Mutational analysis of a nanobody designed against Lacticaseibacillus prebacteriocin

Target, prebacteriocin from Lacticaseibacillus: MTDKRETLMSMLSKAYANPTIKAEPALRALIETNAKKVDEGDDDKAYVTAVTQLSHDISKYYLIHHAVPEELVAVFNYIKKDVPAADIDAAHYRAQALAAGLIAIPIVWGH

Starting nanobody, numbered sequentially along the chain: DVQLVESGGGLVQPGGSLRLSCAASESISSRHSMAWYRQGPGEQRELVAVIFSRGITMYADSVKGRFTISRDNAKNMVYLLMSNLRPEDTAVYYCNRFKGTPWGQGTQVTVSS

Backbone model:
């Protein structure tokens, strides 16, 4: 069985390798910190806690910068089904960003 | 807590190779992510490579394609295989848990003609 955790770790590693993301200290720190949390948990509760924090961190980055790199949009979309509904403000930011289309237009970031 | 001993450093010519070793005490678990860092003359310590407990790796851009981190959990060892070394790779190299403390003495790598 493919572990959701393994898939998420692979996506974070791929995002970390992106030179544009690595040039931004805030994005580097976001990925490093959250990758550690995702990796080190051993049960479903630890996984849910880690992806909830990751979802929050990505949403906070969007709130401040009004954009999120394509690789982190993919991460956000992968984890959103596992974030508890009780985390309304994180879910709220995700819905607003996706509805506005601001984080789903990667071509703007590529130029 | 965890005791980590780095070894394998030395003097090499540009383009050369070295393998660094990190011997960990018995407190390393399969759930711990391990990392190599380095600190060059007059510079801050920087992350070089991470190996996560599940085997996924991450590399600093400056070493990607030249360095390979690996681990042998049965032996409590972490390795850094360094290839195509450059003068700017000259530093003291440290092994630790990823984002962990405290630091050991490190192992000196010097790349010079």
């Amino acid at each position: 069985m493919t572990d959701k955790r393994e898939t998420l770790m692979s996506m974070l590693s791929k995002a970390y390798a992106n030179p544009t993301i690595k040039a931004e200290p805030a994005l580097r720190a976001l990925i490093e910190t959250n990758a550690k949390k995702v990796d080190e948990g051993d049960d479903d509760k630890a996984y849910v806690t880690a992806v909830t924090q990751l979802s929050h961190d990505i949403s906070k980055y969007y709130l401040i910068h009004h954009a999120v790199p394509e690789e982190l949009v993919a991460v956000f979309n992968y984890i959103k089904k596992d974030v508890p509904a009780a985390d309304i403000d994180a879910a709220h930011y995700r819905a607003q960003a996706l509805a506005a289309g601001l984080i789903a237009i990667p071509i703007v970031w590529g130029h | 807590d965890v005791q980590l001993v780095e070894s394998g450093g030395g003097l090499v010519q540009p383009g050369g190779s070295l393998r660094l070793s990190c011997a960990a005490s018995e407190s390393i678990s399969s759930r711990h992510s391990m990392a190599w860092y380095r600190q060059g003359p007059g510079e801050q310590r920087e992350l070089v490579a991470v190996i996560f407990s599940r085997g996924i790796t991450m590399y600093a851009d400056s070493v990607k394609g030249r360095f390979t981190i690996s681990r042998d959990n049965a032996k409590n060892m972490v390795y850094l295989l360094m290839s195509n070394l450059r003068p700017e790779d000259t530093a003291v190299y440290y092994c630790n848990r990823f984002k962990g403390t405290p630091w050991g003495q490190g192992t000196q790598v010097t790349v010079s003609s």

None of these binders was made or assayed; all structures and binding effects are predictions.

(1) For the Y59W+F98R variant, binding probably deteriorates sharply relative to the parent sequence, the best design so far and here the starting nanobody. In the parent, the backbone of binder Y59 (CDR2) hydrogen-bonds to target K22, and binder F98 (CDR3) rests against target E32 and K36. The variant has no reliable pose, so neither mutation can be singled out, and both are dropped.

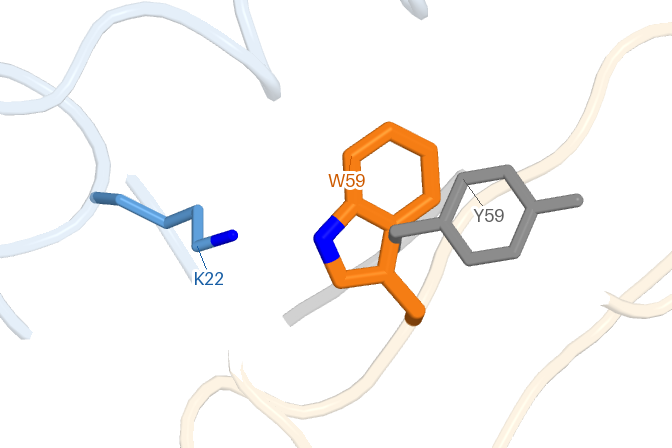
Y59W beside target K22, with the old side chain in gray, the new one in orange and the target in blue. Dashes in these pictures mark polar contacts in a single prediction; the description keeps to bonds found in a majority of the models.

(2) S53N+F98D is evaluated for its effect on binding, and the prediction is strongly unfavorable. Binder S53 (CDR2) originally hydrogen-bonds to target D39 through both backbone and side chain. Aspartate at binder position 98 would replace an aromatic ring with a negative charge near target E32. Repulsion is plausible, but no dependable complex emerges to show it.

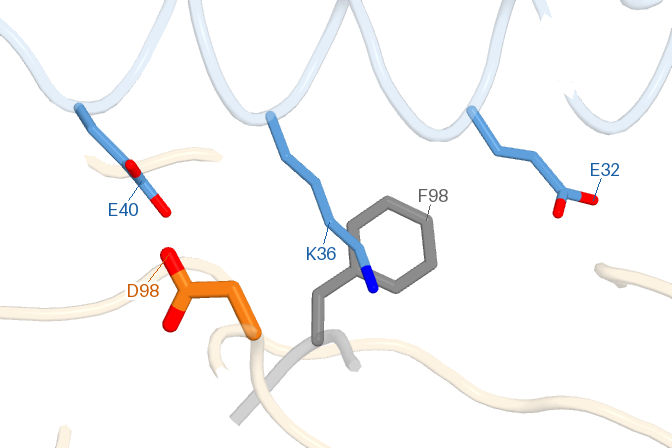
F98D with target E32, K36 and E40.

(3) Following F52Y+F98G, the nanobody is expected to bind far less tightly. Binder F52 (CDR2) lies against target M9, A35 and D39. Tyrosine would add a hydroxyl to this partly nonpolar site, while glycine removes the side chain at position 98 altogether. Either could be costly, and the variant cannot be placed with confidence.

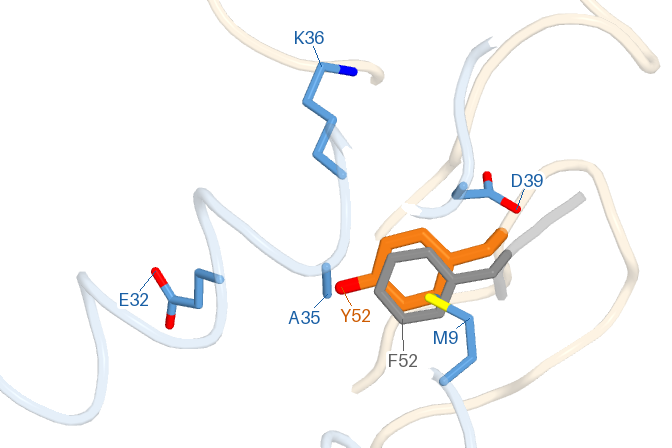
F52Y with target M9, E32, A35, K36 and D39.

(4) Calculations indicate that F98W+K99F strongly disfavors complex formation. Binder K99 (CDR3) runs along target E32, T33 and K36 and forms a salt bridge with E32. Phenylalanine offers that carboxylate neither a charge nor a hydrogen bond, and the neighboring tryptophan adds bulk. With the variant's pose unresolved, these remain only possible causes.

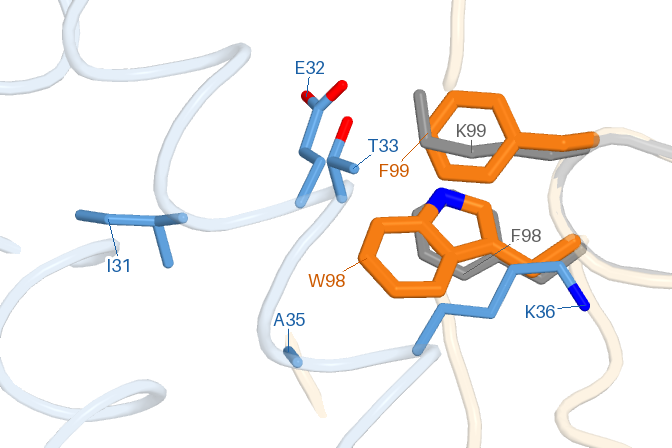
F98W+K99F overlaid on the parent pose, with target I31, E32, T33, A35 and K36.

(5) The nanobody carrying S53W+R54V is predicted to underperform the parent sequence by a wide margin. Binder R54 (CDR2), although close to the like-charged target R5, forms a salt bridge with target D42 and hydrogen bonds with D39 and the G41 backbone. Two hydrophobic side chains probably suit this acidic stretch poorly, and no convincing pose is found. The starting nanobody remains the parent.

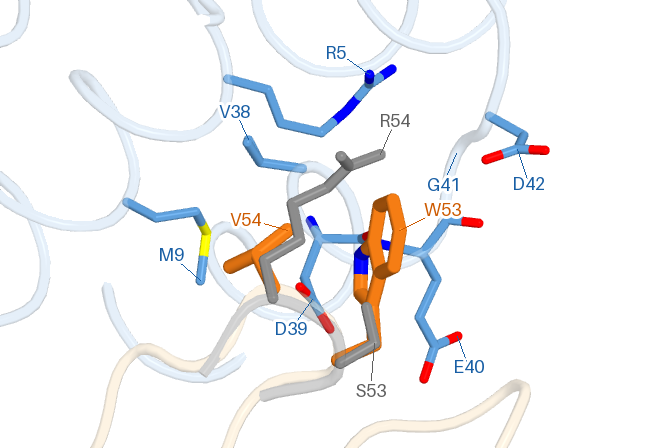
S53W+R54V overlaid on the parent pose, with target R5, M9 and V38 through D42.

(6) For the S53R+K99R variant, the computed strength of binding grows. Binder R53 keeps the backbone hydrogen bond to target D39 and trades the serine's side-chain bond for one to the target E40 backbone and a salt bridge with D42. A long, positive side chain appears to suit this acidic helix end and loop. Binder R99 retains the salt bridge with target E32 and contact with K36, but not T33. Elsewhere, binder L47 and D61 gain contacts with target Y16 and A17, respectively. Both mutations enter the parent sequence, their separate contributions unknown.

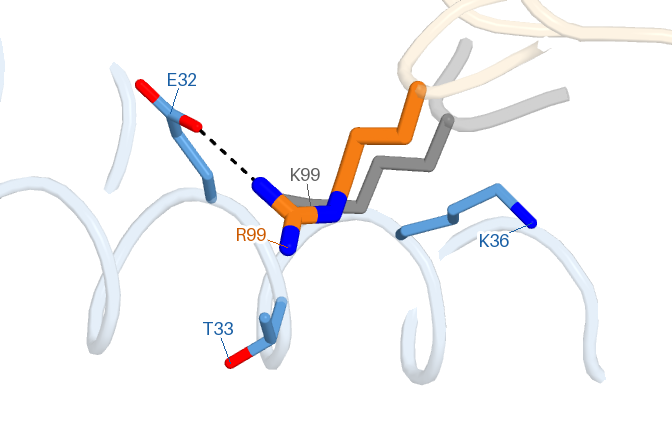
K99R with target E32, T33 and K36.

(7) With Y59V+R99K, binding probably deteriorates relative to the new parent. Binder Y59 now only grazes target Y16 and A17, and valine grazes Y16 alone. The restored lysine keeps the salt bridge with target E32 and regains T33, but the new contacts of binder L47 and D61 disappear. That loss may explain the decline, though it cannot be assigned to one mutation. Neither is kept.

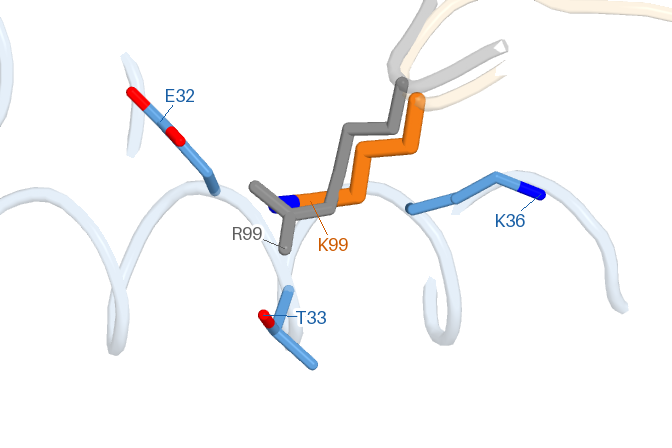
R99K with target E32, T33 and K36.

(8) For F52L+R54S+M58F, the predicted effect on binding is highly unfavorable. Leucine removes the ring that meets target M9, A35 and D39, and serine cannot form the salt bridge with target D42. Binder M58 (CDR2), which contacts target S13 and Y16, becomes a stiffer aromatic residue. No trustworthy pose is available to distinguish these effects, and the parent is retained.

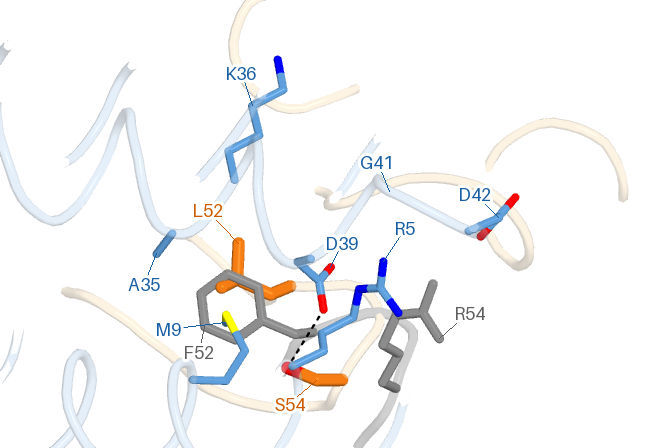
F52L+R54S with target R5, M9, A35, K36, D39, G41 and D42.

(9) Following R54M+M58F, the nanobody is expected to bind more tightly. Binder M54 gives up the salt bridge with target D42 but keeps its backbone bond to D39 and lies against R5, E6 and M9, presumably relieving repulsion from R5. Binder F58 retains target S13 and Y16 and extends to the nonpolar I31 and A35. Binder S33 (CDR1) shifts its hydrogen bonding from target D39 to E40, while binder L47 loses contacts. Both mutations are carried forward. Because M58F is accommodated here, the loss in variant 8 more likely involves F52L or R54S.

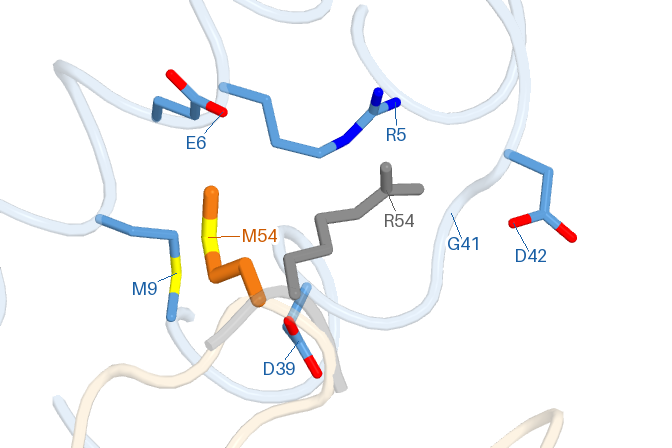
R54M with target R5, E6, M9, D39, G41 and D42.

(10) Calculations indicate that R53S+F98L+R99G greatly disfavors complex formation compared with the updated parent. Binder S53 still bonds to target D39 but no longer reaches E40, G41 or D42. Binder L98 contacts target K36 but loses E32, and binder G99 makes no lasting contact. Removing the salt bridges to both target D42 and E32 probably contributes to the decline.

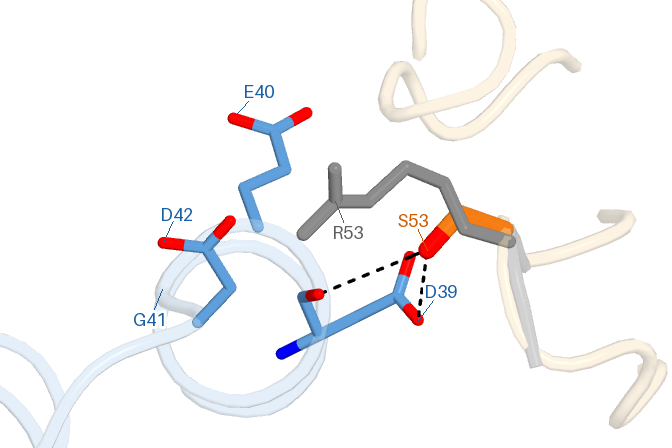
R53S with target D39, E40, G41 and D42.

(11) The nanobody carrying H32Q+S33Y+F52N is predicted to fall far short of the parent sequence. In the parent, binder H32 and S33 engage target E40 from CDR1. The variant is modelled on a different surface, with binder Q32 against target V73, binder Y33 against target A67, V68 and V73, and binder N52 merely brushing target A99 to G101. Losing the E40 contacts together with the F52 ring may destabilize the original arrangement.

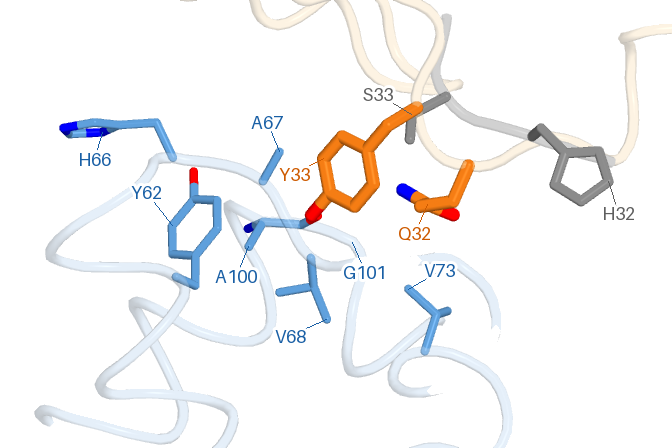
H32Q+S33Y, with the parent overlaid on the variant's pose, near target A67, V68, V73 and A100.

(12) For the R31L+F52M+R99Y variant, the predicted strength of binding shrinks markedly. The pose changes, and binder M52 meets target E6, M9 and S10, whereas phenylalanine spanned M9, A35 and D39. Binder Y99 touches only target E32, without the salt bridge, and binder position 31 (CDR1) loses its faint contact with target E40. The F52 ring may help set the nanobody's orientation, although this variant does not isolate it.

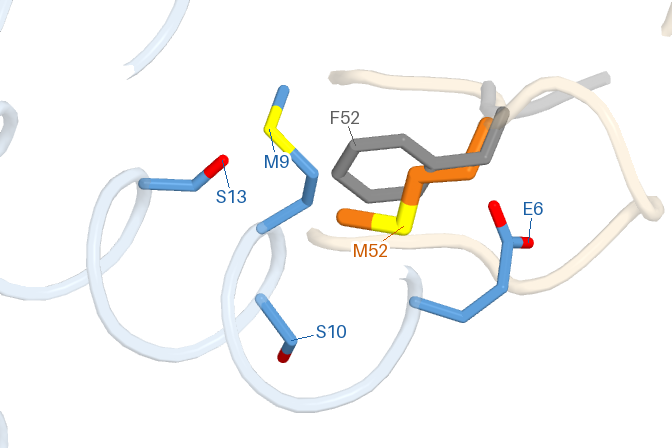
F52M, with the parent overlaid on the variant's pose, near target E6, M9, S10 and S13.

(13) For the F58Y+Y59N+F98W variant, binding probably weakens severely. In another altered pose, binder Y58 leaves the site formed by target S13, Y16, I31 and A35 for T33 and K36. Binder N59 lacks the parent's backbone bond to target K22, and binder W98 moves to target K36, D39 and E40. A hydroxyl may fit poorly near target I31 and A35, but the other mutations could also drive the shift.

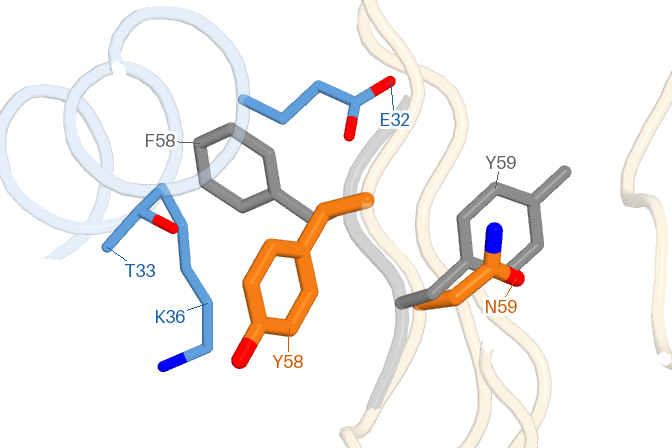
F58Y+Y59N, with the parent overlaid on the variant's pose, near target E32, T33 and K36.

(14) H32Y+R53S+F98L is assessed against the same parent, and the computed effect is very unfavorable. Binder S53 again loses target E40, G41 and D42. Binder Y32 only skims target E40, and binder L98 scarcely reaches target E32 and K36. Binder R97 gains a salt bridge with target E40 but approaches the positive K36, and apparently cannot offset weaker contacts in all three CDRs.

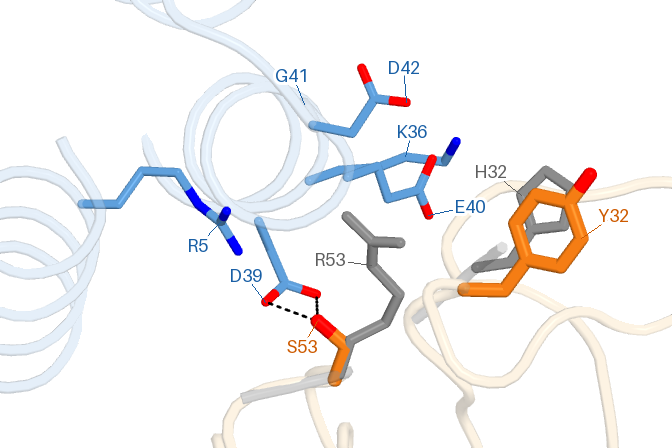
H32Y+R53S with target R5, K36 and D39 through D42.

(15) Following F52L+R53K, the nanobody is expected to bind much less tightly. Leucine preserves hydrophobicity but lacks the flat ring that covers target M9 and A35. Lysine preserves charge but has less capacity than arginine to hydrogen-bond along target D39 to D42. Shape may therefore matter at one or both positions, though the pose is too uncertain to confirm this.

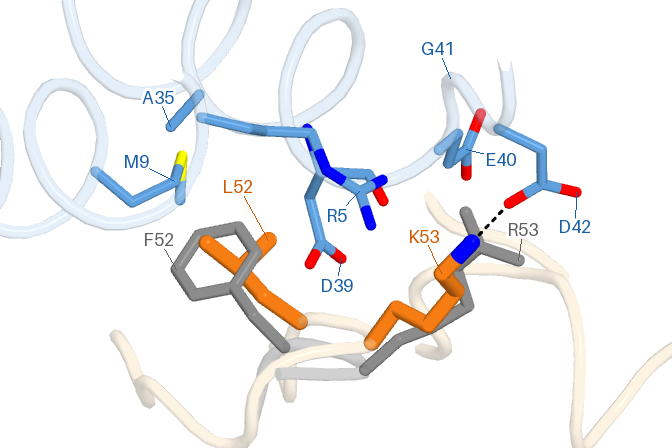
F52L+R53K with target R5, M9, A35 and D39 through D42.

(16) Calculations indicate that F58R+F98L heavily disfavors complex formation. Arginine would bring a charge into the largely nonpolar site around target Y16, I31 and A35, and leucine removes the ring beside target E32 and K36. No well-defined complex is obtained, so both explanations are tentative. Variant 9 remains the parent sequence.

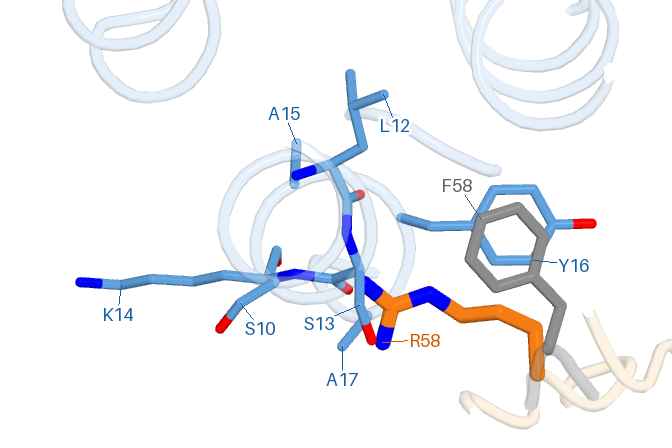
F58R overlaid on the parent pose, with target S10 and L12 through A17.

(17) The nanobody carrying R31K+F58W+R99Y is predicted to outperform the parent sequence in binding. Binder W58 keeps the phenylalanine's contacts, adds target L12 and E32, and hydrogen-bonds to target S13, suggesting that the indole fills this site more completely. Binder Y99 still lies along target E32, T33 and K36, with a hydrogen bond to E32 replacing the salt bridge. Binder K31, like the arginine before it, hardly touches target E40. Binder R53 loses a bond to the target D39 backbone, and binder F98 its packing against target K36. The mutations are kept together, with none credited alone.

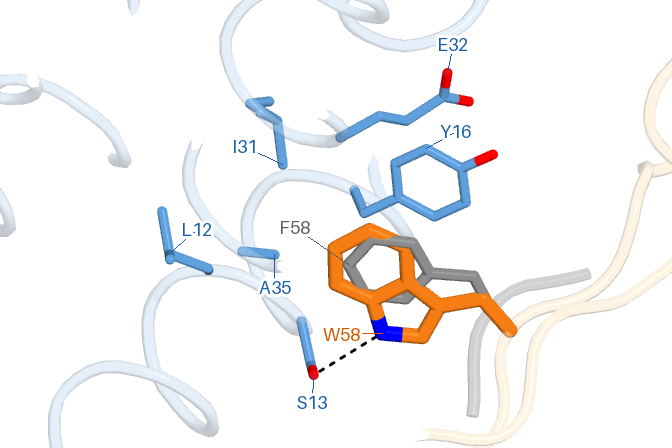
F58W with target L12, S13, Y16, I31, E32 and A35.

The best design is variant 17, which carries R31K+S53R+R54M+M58W+K99Y relative to the starting nanobody. It is predicted to bind far better than the start, with a confidently modelled interface.

Final sequence: DVQLVESGGGLVQPGGSLRLSCAASESISSKHSMAWYRQGPGEQRELVAVIFRMGITWYADSVKGRFTISRDNAKNMVYLLMSNLRPEDTAVYYCNRFYGTPWGQGTQVTVSS

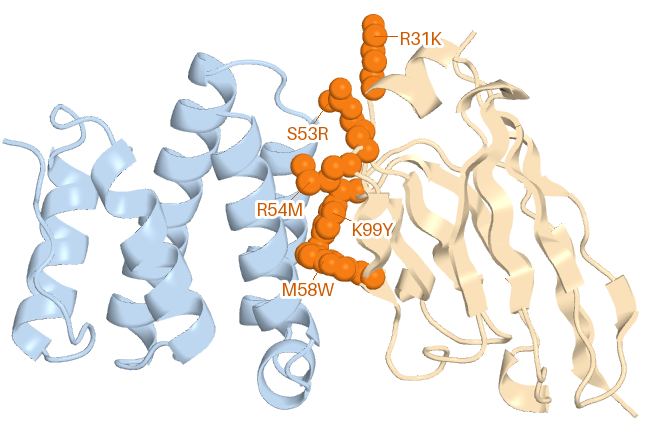
The final complex, with the target in pale blue, the binder in pale orange and side chains that differ from the start as orange spheres.

The predictions favor an interface carried mainly by CDR2. Binder F52, M54 and I56 supply nonpolar surface around target M9, and a large aromatic residue at binder position 58, tryptophan in the best design, spans target L12, S13, Y16, I31 and A35. The acidic target segment from D39 to D42 is matched by arginine at binder position 53, supported by binder H32 and S33 at target E40. Binder position 54, beside target R5, appears to suit a long, uncharged side chain. In CDR3, the favored designs keep F98 and give position 99 a large residue that can both pack against the target and form a salt bridge or hydrogen bond with its E32. Binder Y59 and D61 hold target K22.

The predictions argue against returning binder position 53 to serine, or leaving position 99 without a polar group. Every variant that replaces binder F52, Y59 or F98 also fares worse, even with a similar residue. These replacements always accompany other mutations, so retaining the three aromatic residues is a cautious inference rather than a demonstrated requirement.